The starting design was a minibinder that laid two helices against a rhodanese domain-containing protein from mosquitoes (Culicidae).

Target sequence: MSIATYEEVLDLPNHPEKLLIDVRGVDEVASTGAIPTAINIPLPTVERALQLPADEFKAKYGRDKPTPETEVIFSCKLGGRAQTATNTALGLGFTNAKNYKGSWTEWAAKQGK

Starting design: NEFKKEVRKFKEEFLELDYEFSAVFVMILRFLRSSGASEELIKRFEALDDEVEKLFEKIDEFMQGLLQ

Predicted starting complex, target first:
């Protein structure tokens, strides 16, 4: 099962080996802010981004490109787009891809926003 | 209560709908790119996806208000 919990996402600052990708549009993230440690890769771009050479990925997103074994967690607003992104990553061989199903809606609620 | 229970069920249905729309949009986007569609056409399609996601967001916010 490919679901990440709020508690796992909350703990991400202690896990630099994991990667959180927010697949919302750039304007959505600018409007609300981001979950700590997240990089923003809008859903239409995710497939191409994960296929970039490692040096180009790092140059563009500021984080090392995930390996096939990296625990890559996707988030969005509601969890639907994140599930699509998770399935995309799984199809590309990222076998530890997960959906933070609660996404921004859960994060904001639990953070008192 | 039964009202809020139904609202939560509707929110789950809209979550599934959001997933299904996003999956179809990605499939179409992949097709357009592999078919050599112009960057202008691709941007127009991405803008349509953006509008659909904004509508899902508004509907979810409406339903969340019913749970207050």
């Amino acid at each position: 099962m490919s679901i990440a919990t709020y508690e796992e996402v909350l703990d991400l600052p202690n896990h630099p080996e994991k990667l959180l990708i927010d697949v919302r549009g750039v304007d959505e993230v600018a409007s609300t802010g981001a979950i700590p440690t997240a990089i923003n890769i809008p859903l239409p771009t995710v497939e191409r981004a994960l296929q970039l050479p490692a040096d180009e990925f790092k140059a563009k997103y500021g984080r090392d490109k995930p390996t096939p074994e990296t625990e890559v967690i996707f988030s969005c607003k509601l969890g639907g787009r994140a599930q699509t992104a998770t399935n995309t990553a799984l199809g590309l061989g990222f076998t530890n891809a997960k959906n933070y199903k609660g996404s921004w809606t859960e994060w904001a609620a639990k953070q008192g926003k | 209560n039964e009202f809020k229970k139904e609202v939560r069920k509707f929110k789950e249905e809209f979550l599934e709908l959001d997933y299904e729309f996003s999956a179809v949009f990605v499939m179409i986007l992949r097709f357009l790119r592999s078919s050599g569609a112009s960057e202008e056409l691709i941007k127009r399609f991405e803008a349509l996806d953006d509008e659909v996601e904004k509508l899902f967001e508004k509907i979810d916010e409406f339903m969340q208000g019913l749970l207050q």

All structures here were computed, and every verdict on binding is a prediction from a modelled interface rather than a measurement.

On the binder's first helix, Leu15, Asp18, Tyr19 and Ser22 followed the target from the Leu78 loop into the helix bearing Arg81, Thr84 and Asn87. Further along, Val26, Leu29, Arg30 and Arg33 met the target's helical stretch from Leu43 to Arg48. The second helix contributed mostly charged side chains, including Glu53 against target Arg81, and Glu57 and Glu61 against target Lys77.

## Variant 1: positions 15, 18 and 19

With methionine in place of Leu15, proline in place of Asp18 and glutamate in place of Tyr19, the design greatly underperformed the start in silico. The original residues had covered the target around Leu78, Gly80 and Gln83, and the variant could not be placed reliably. Proline may have disrupted the first helix, though no change was isolated.

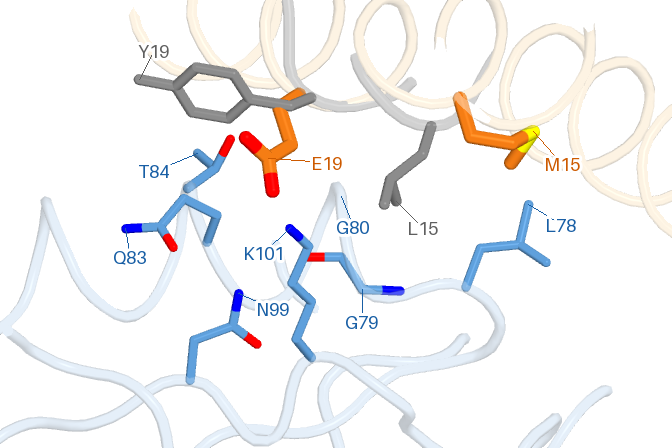
Glu19 and Met15 (orange) overlaid on the earlier pose and old side chains (gray), with target Leu78, Gly80 and Gln83 (blue). The close-ups each come from a single predicted structure, whose polar contacts are dashed; the text follows the consensus of the predictions, so the two can differ.

## Variant 2: positions 33 and 60

The modelled interface deteriorated with valine in place of Arg33 and glutamate in place of Asp60. Valine gave up arginine's hydrogen bond to the backbone of target Pro44 and its packing against Arg48. Position 60 still touched target Leu78, making valine the likelier cause.

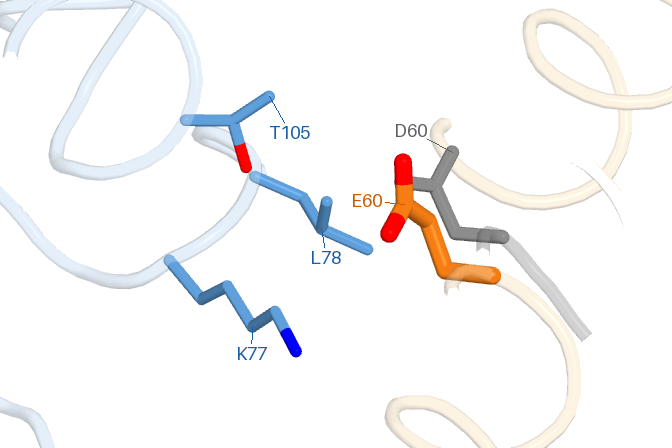
Glutamate in place of Asp60, with target Lys77, Leu78 and Thr105.

## Variant 3: positions 18, 53 and 57

Glutamate in place of Asp18, glutamine in place of Glu53 and aspartate in place of Glu57 raised predicted affinity, and this variant became the running best. The longer Glu18 reached target Leu78, hydrogen-bonded to the Gly80 backbone and formed a salt bridge with Arg81. Gln53 held that arginine by a hydrogen bond instead of a salt bridge, while Asp57 stayed paired with target Lys77. The credit belongs to the combination.

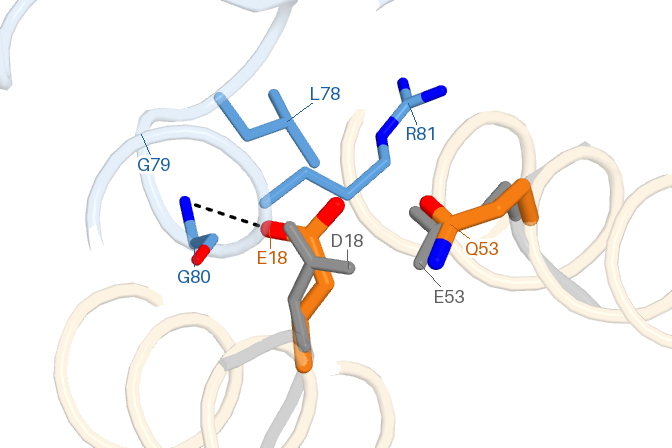
The new Glu18 and Gln53, with target Leu78 through Arg81.

## Variant 4: position 19

Proline in place of Tyr19 was predicted to be severely damaging. Contact with target Gly80 and Gln83 survived, but the hydrogen bond to Asn87 and packing against Thr84 disappeared. Both the missing phenol ring and proline's strain on the helix could have mattered.

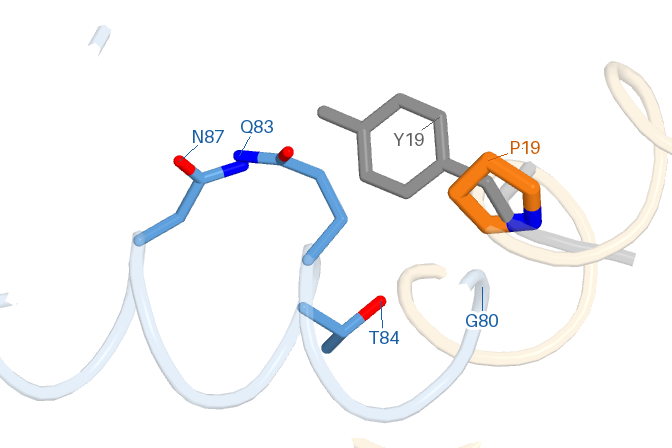
Proline in place of Tyr19, with target Gly80, Gln83, Thr84 and Asn87.

## Variant 5: positions 30, 33 and 57

Glutamate in place of Arg30, leucine in place of Arg33 and tyrosine in place of Asp57 gave much lower predicted affinity. No dependable pose emerged. The changes removed salt-bridge partners of target Glu47 and Lys77, and Glu30 might have repelled the former.

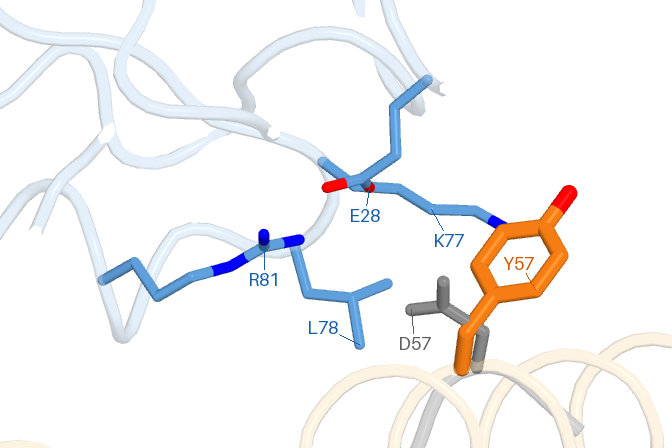
Tyrosine in place of Asp57, overlaid on the earlier pose, with target Glu28, Lys77 and Arg81.

## Variant 6: positions 53 and 61

The modelled interface improved with tryptophan in place of Gln53 and aspartate in place of Glu61, and both were carried forward. Trp53 lay against target Arg81 without glutamine's hydrogen bond, and Asp61 kept the salt bridge to target Lys77. An indole offers arginine a broad surface, which may have outweighed Glu18's lost contacts with target Leu78 and Gly80.

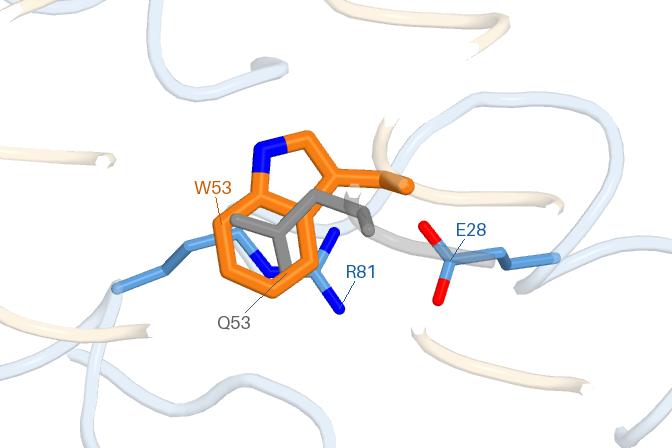
Tryptophan in place of Gln53, with target Glu28 and Arg81.

## Variant 7: positions 46 and 60

With leucine in place of Glu46 and glutamine in place of Asp60, the variant badly underperformed the running best in silico. These second-helix acids had rested against target Pro44 and Leu78, respectively. The new placement was too uncertain for contacts to explain the loss.

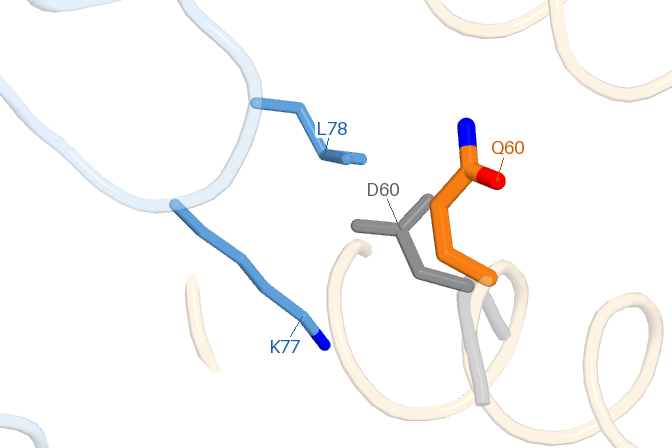
Glutamine in place of Asp60, overlaid on the earlier pose, with target Lys77 and Leu78.

## Variant 8: positions 15, 26 and 46

Tyrosine in place of Leu15, phenylalanine in place of Val26 and tyrosine in place of Glu46 lowered predicted affinity sharply. The binder shifted: position 15 left target Leu78, Phe26 traded target Leu43 for Asn87, and Tyr19 lost its hydrogen bond to that asparagine. New contacts, including one from Tyr46 to target Thr88, did not compensate. The rings were perhaps too bulky for the original fit.

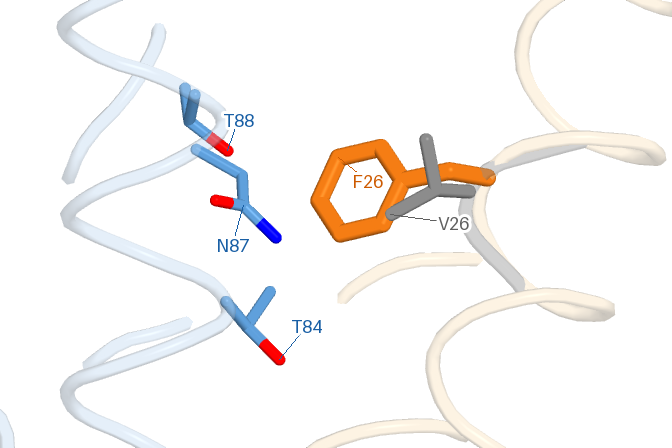
Phenylalanine in place of Val26, with the old binder overlaid on the new pose, and target Thr84, Asn87 and Thr88.

## Variant 9: positions 19 and 53

Alanine in place of Tyr19 and glutamine in place of Trp53 were predicted to be highly damaging. Alanine no longer reached target Gln83 or Asn87, while glutamine regained a hydrogen bond to target Arg81. Losing either aromatic surface could have been responsible.

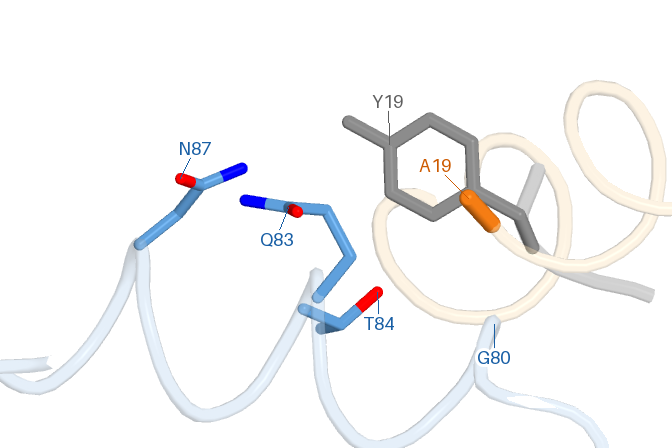
Alanine in place of Tyr19, with target Gly80, Gln83, Thr84 and Asn87.

## Variant 10: positions 30 and 39

With glutamine in place of Arg30 and lysine in place of Glu39, the modelled interface deteriorated greatly. The binder adopted another pose, in which neither new residue held a steady contact. Glu39 had only grazed target Arg48, so losing Arg30's salt bridge to target Glu47 seems the stronger explanation.

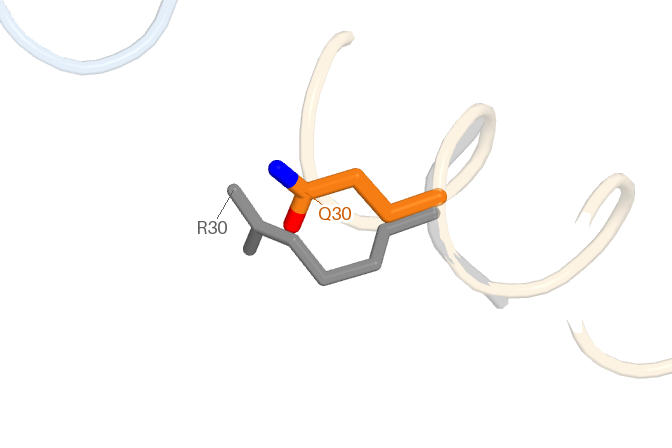
Glutamine in place of Arg30, with the old binder overlaid on the new pose and no target residue near enough to draw.

## Variant 11: positions 30, 39 and 57

Tryptophan in place of both Arg30 and Glu39, with glutamine in place of Asp57, left predicted affinity far lower. The model found no convincing arrangement, possibly because the neutral replacements could not sustain the salt bridges to target Glu47 and Lys77.

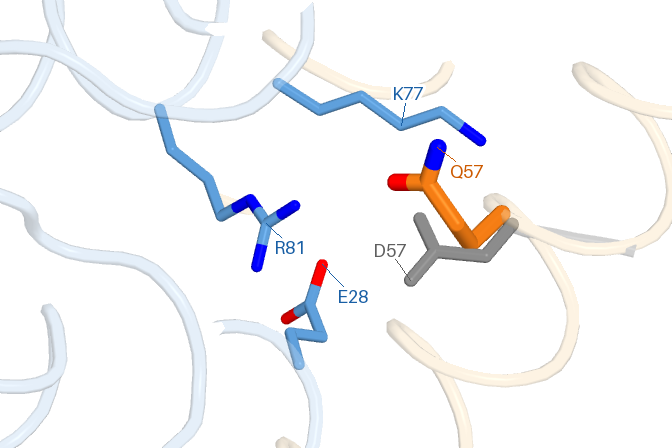
Glutamine in place of Asp57, overlaid on the earlier pose, with target Glu28, Lys77 and Arg81.

## Variant 12: positions 19, 22 and 53

A variant with glycine in place of Tyr19, alanine in place of Ser22 and glutamine in place of Trp53 underperformed heavily in silico. Side-chain hydrogen bonds to target Asn87 and Thr84 vanished, the binder shifted, and Asp61 parted from target Lys77. The smaller side chains probably held the helices in position less well.

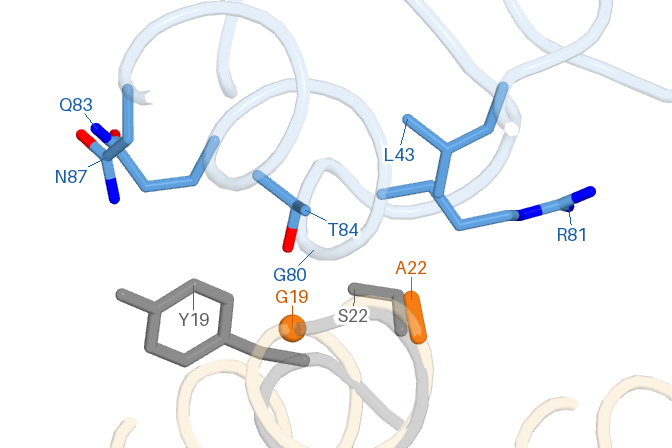
The new Gly19 and Ala22, with target Arg81, Gln83, Thr84 and Asn87.

## Variant 13: position 33

Glutamate in place of Arg33 was predicted to be advantageous and joined the running best. Arginine had hydrogen-bonded to the backbone of target Pro44, but sat beside the like charge of target Arg48. Glutamate formed a salt bridge with Arg48 instead, and binder Phe25 settled against Pro44. Turning repulsion into attraction plausibly explains the gain, and fits the earlier valine, which offered nothing for the contacts it removed.

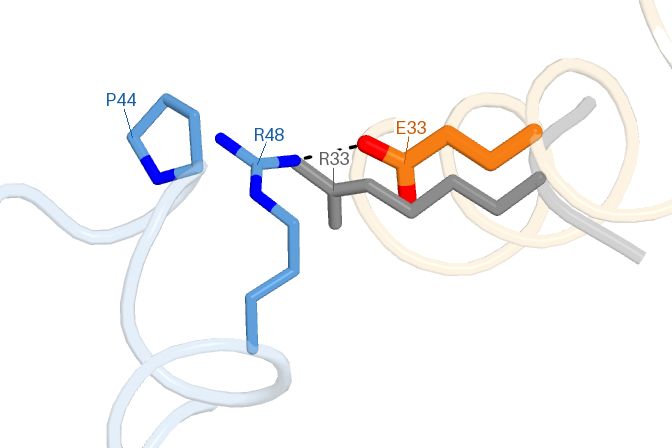
Glutamate in place of Arg33, with target Pro44 and Arg48.

## Variant 14: position 46

Arginine in place of Glu46 made predicted affinity much lower. In the running best, Glu46 also paired with target Arg48. Reversing its charge left no reliable pose, probably through repulsion at that site.

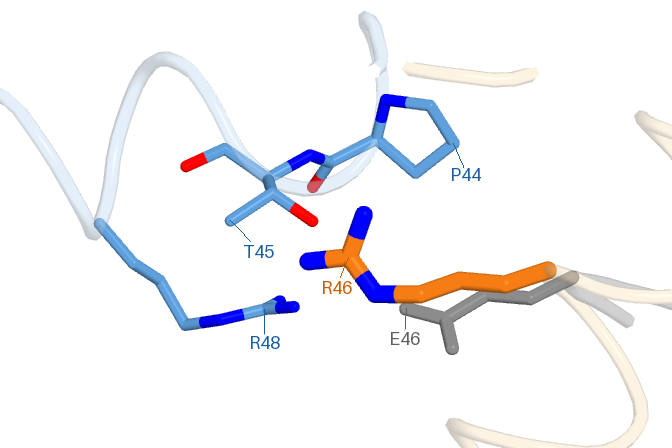
Arginine in place of Glu46, overlaid on the earlier pose, with target Pro44, Thr45 and Arg48.

## Variant 15: positions 15 and 19

With tryptophan in place of Leu15 and leucine in place of Tyr19, the modelled interface deteriorated severely. Trp15 spread beyond target Leu78 to Gly79, Gly80 and Lys101, while Leu19 kept contact with target Gly80 and Gln83 but lost the hydrogen bond to Asn87. Tyrosine's absence may have outweighed the added packing, although tryptophan could itself have been unfavorable.

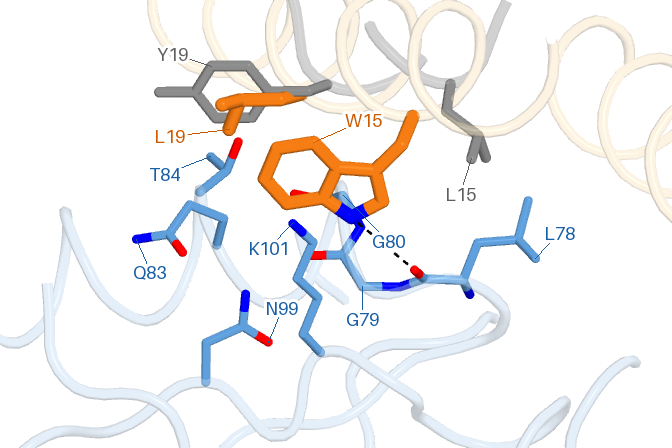
The new Trp15 and Leu19, with target Leu78, Gly80, Gln83 and Lys101.

## Variant 16: position 53

Glutamine in place of Trp53, on its own, greatly underperformed the running best in silico. It hydrogen-bonded to target Arg81, and Glu18 recovered contacts with target Leu78 and Gly80, though Asp57 lost a backbone hydrogen bond to target Lys77. This isolated tryptophan's contribution and suggests that broad aromatic packing suited Arg81 better than a small polar partner.

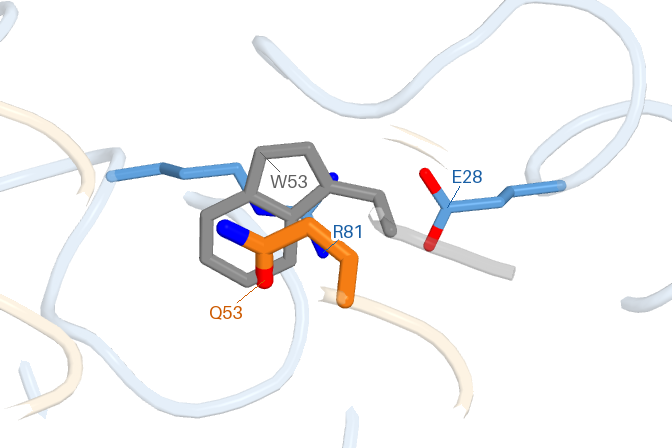
Glutamine in place of Trp53, with target Glu28 and Arg81.

## Variant 17: positions 25 and 30

Valine in place of Phe25 and tryptophan in place of Arg30 were predicted to be very damaging. Valine fell short of target Pro44, and tryptophan merely brushed target Glu47, where arginine had formed a salt bridge. Either loss could have mattered, and a new pairing of binder Lys54 with target Asp27 did not offset them.

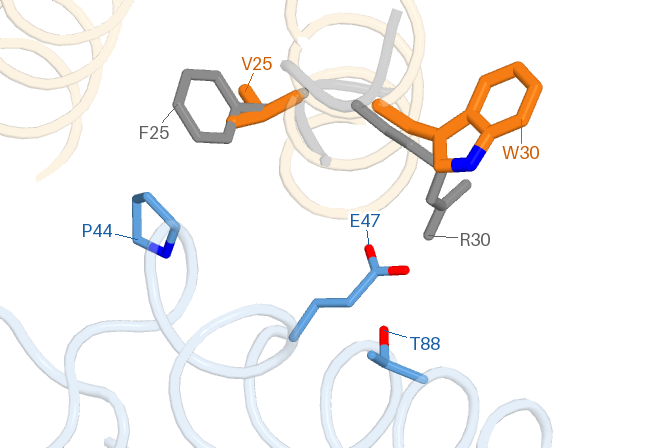
The new Trp30 and Val25, with target Pro44, Glu47 and Thr88.

## The best design and what the target wants

Variant 13 was the best overall, carrying Glu18, Glu33, Trp53, Asp57 and Asp61. It far outperformed the start in silico, with a confidently modelled interface.

Final design: NEFKKEVRKFKEEFLELEYEFSAVFVMILRFLESSGASEELIKRFEALDDEVWKLFDKIDDFMQGLLQ

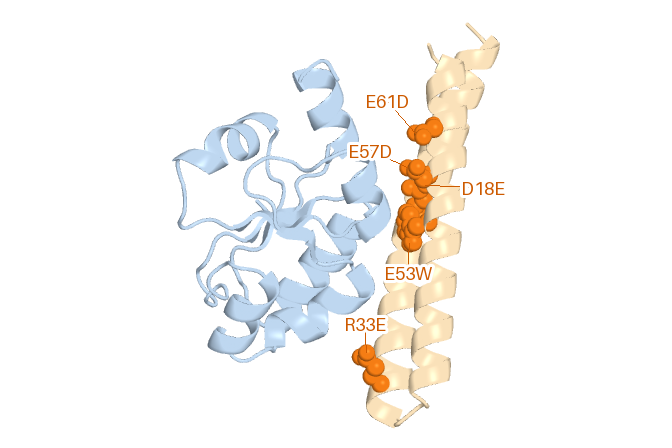
The final complex, with the target pale blue, the binder pale orange and side chains that differ from the start as orange spheres.

The predictions favor aromatic side chains against the target helix running from Gly80 to Asn87: tryptophan at binder position 53 on target Arg81, and tyrosine at 19 to cover target Gly80 and Gln83 and hydrogen-bond to Asn87. Around these they favor matched charges, with acids at 33 and 46 for target Arg48, arginine at 30 for target Glu47, and acids at 57 and 61 for target Lys77. The best model also retained the compact Ser22 and Val26 against target Thr84, and hydrophobic cover from Leu15 on target Leu78 and from Phe25 and Leu29 on target Pro44. Single changes support the choices at 19, 33, 46 and 53, while the rest are inferred from combined changes or contacts.

The predictions argue against proline within the first helix, smaller residues at 19 or 53, positive charge facing target Arg48, giving up Arg30, and crowding several new rings into the interface at once.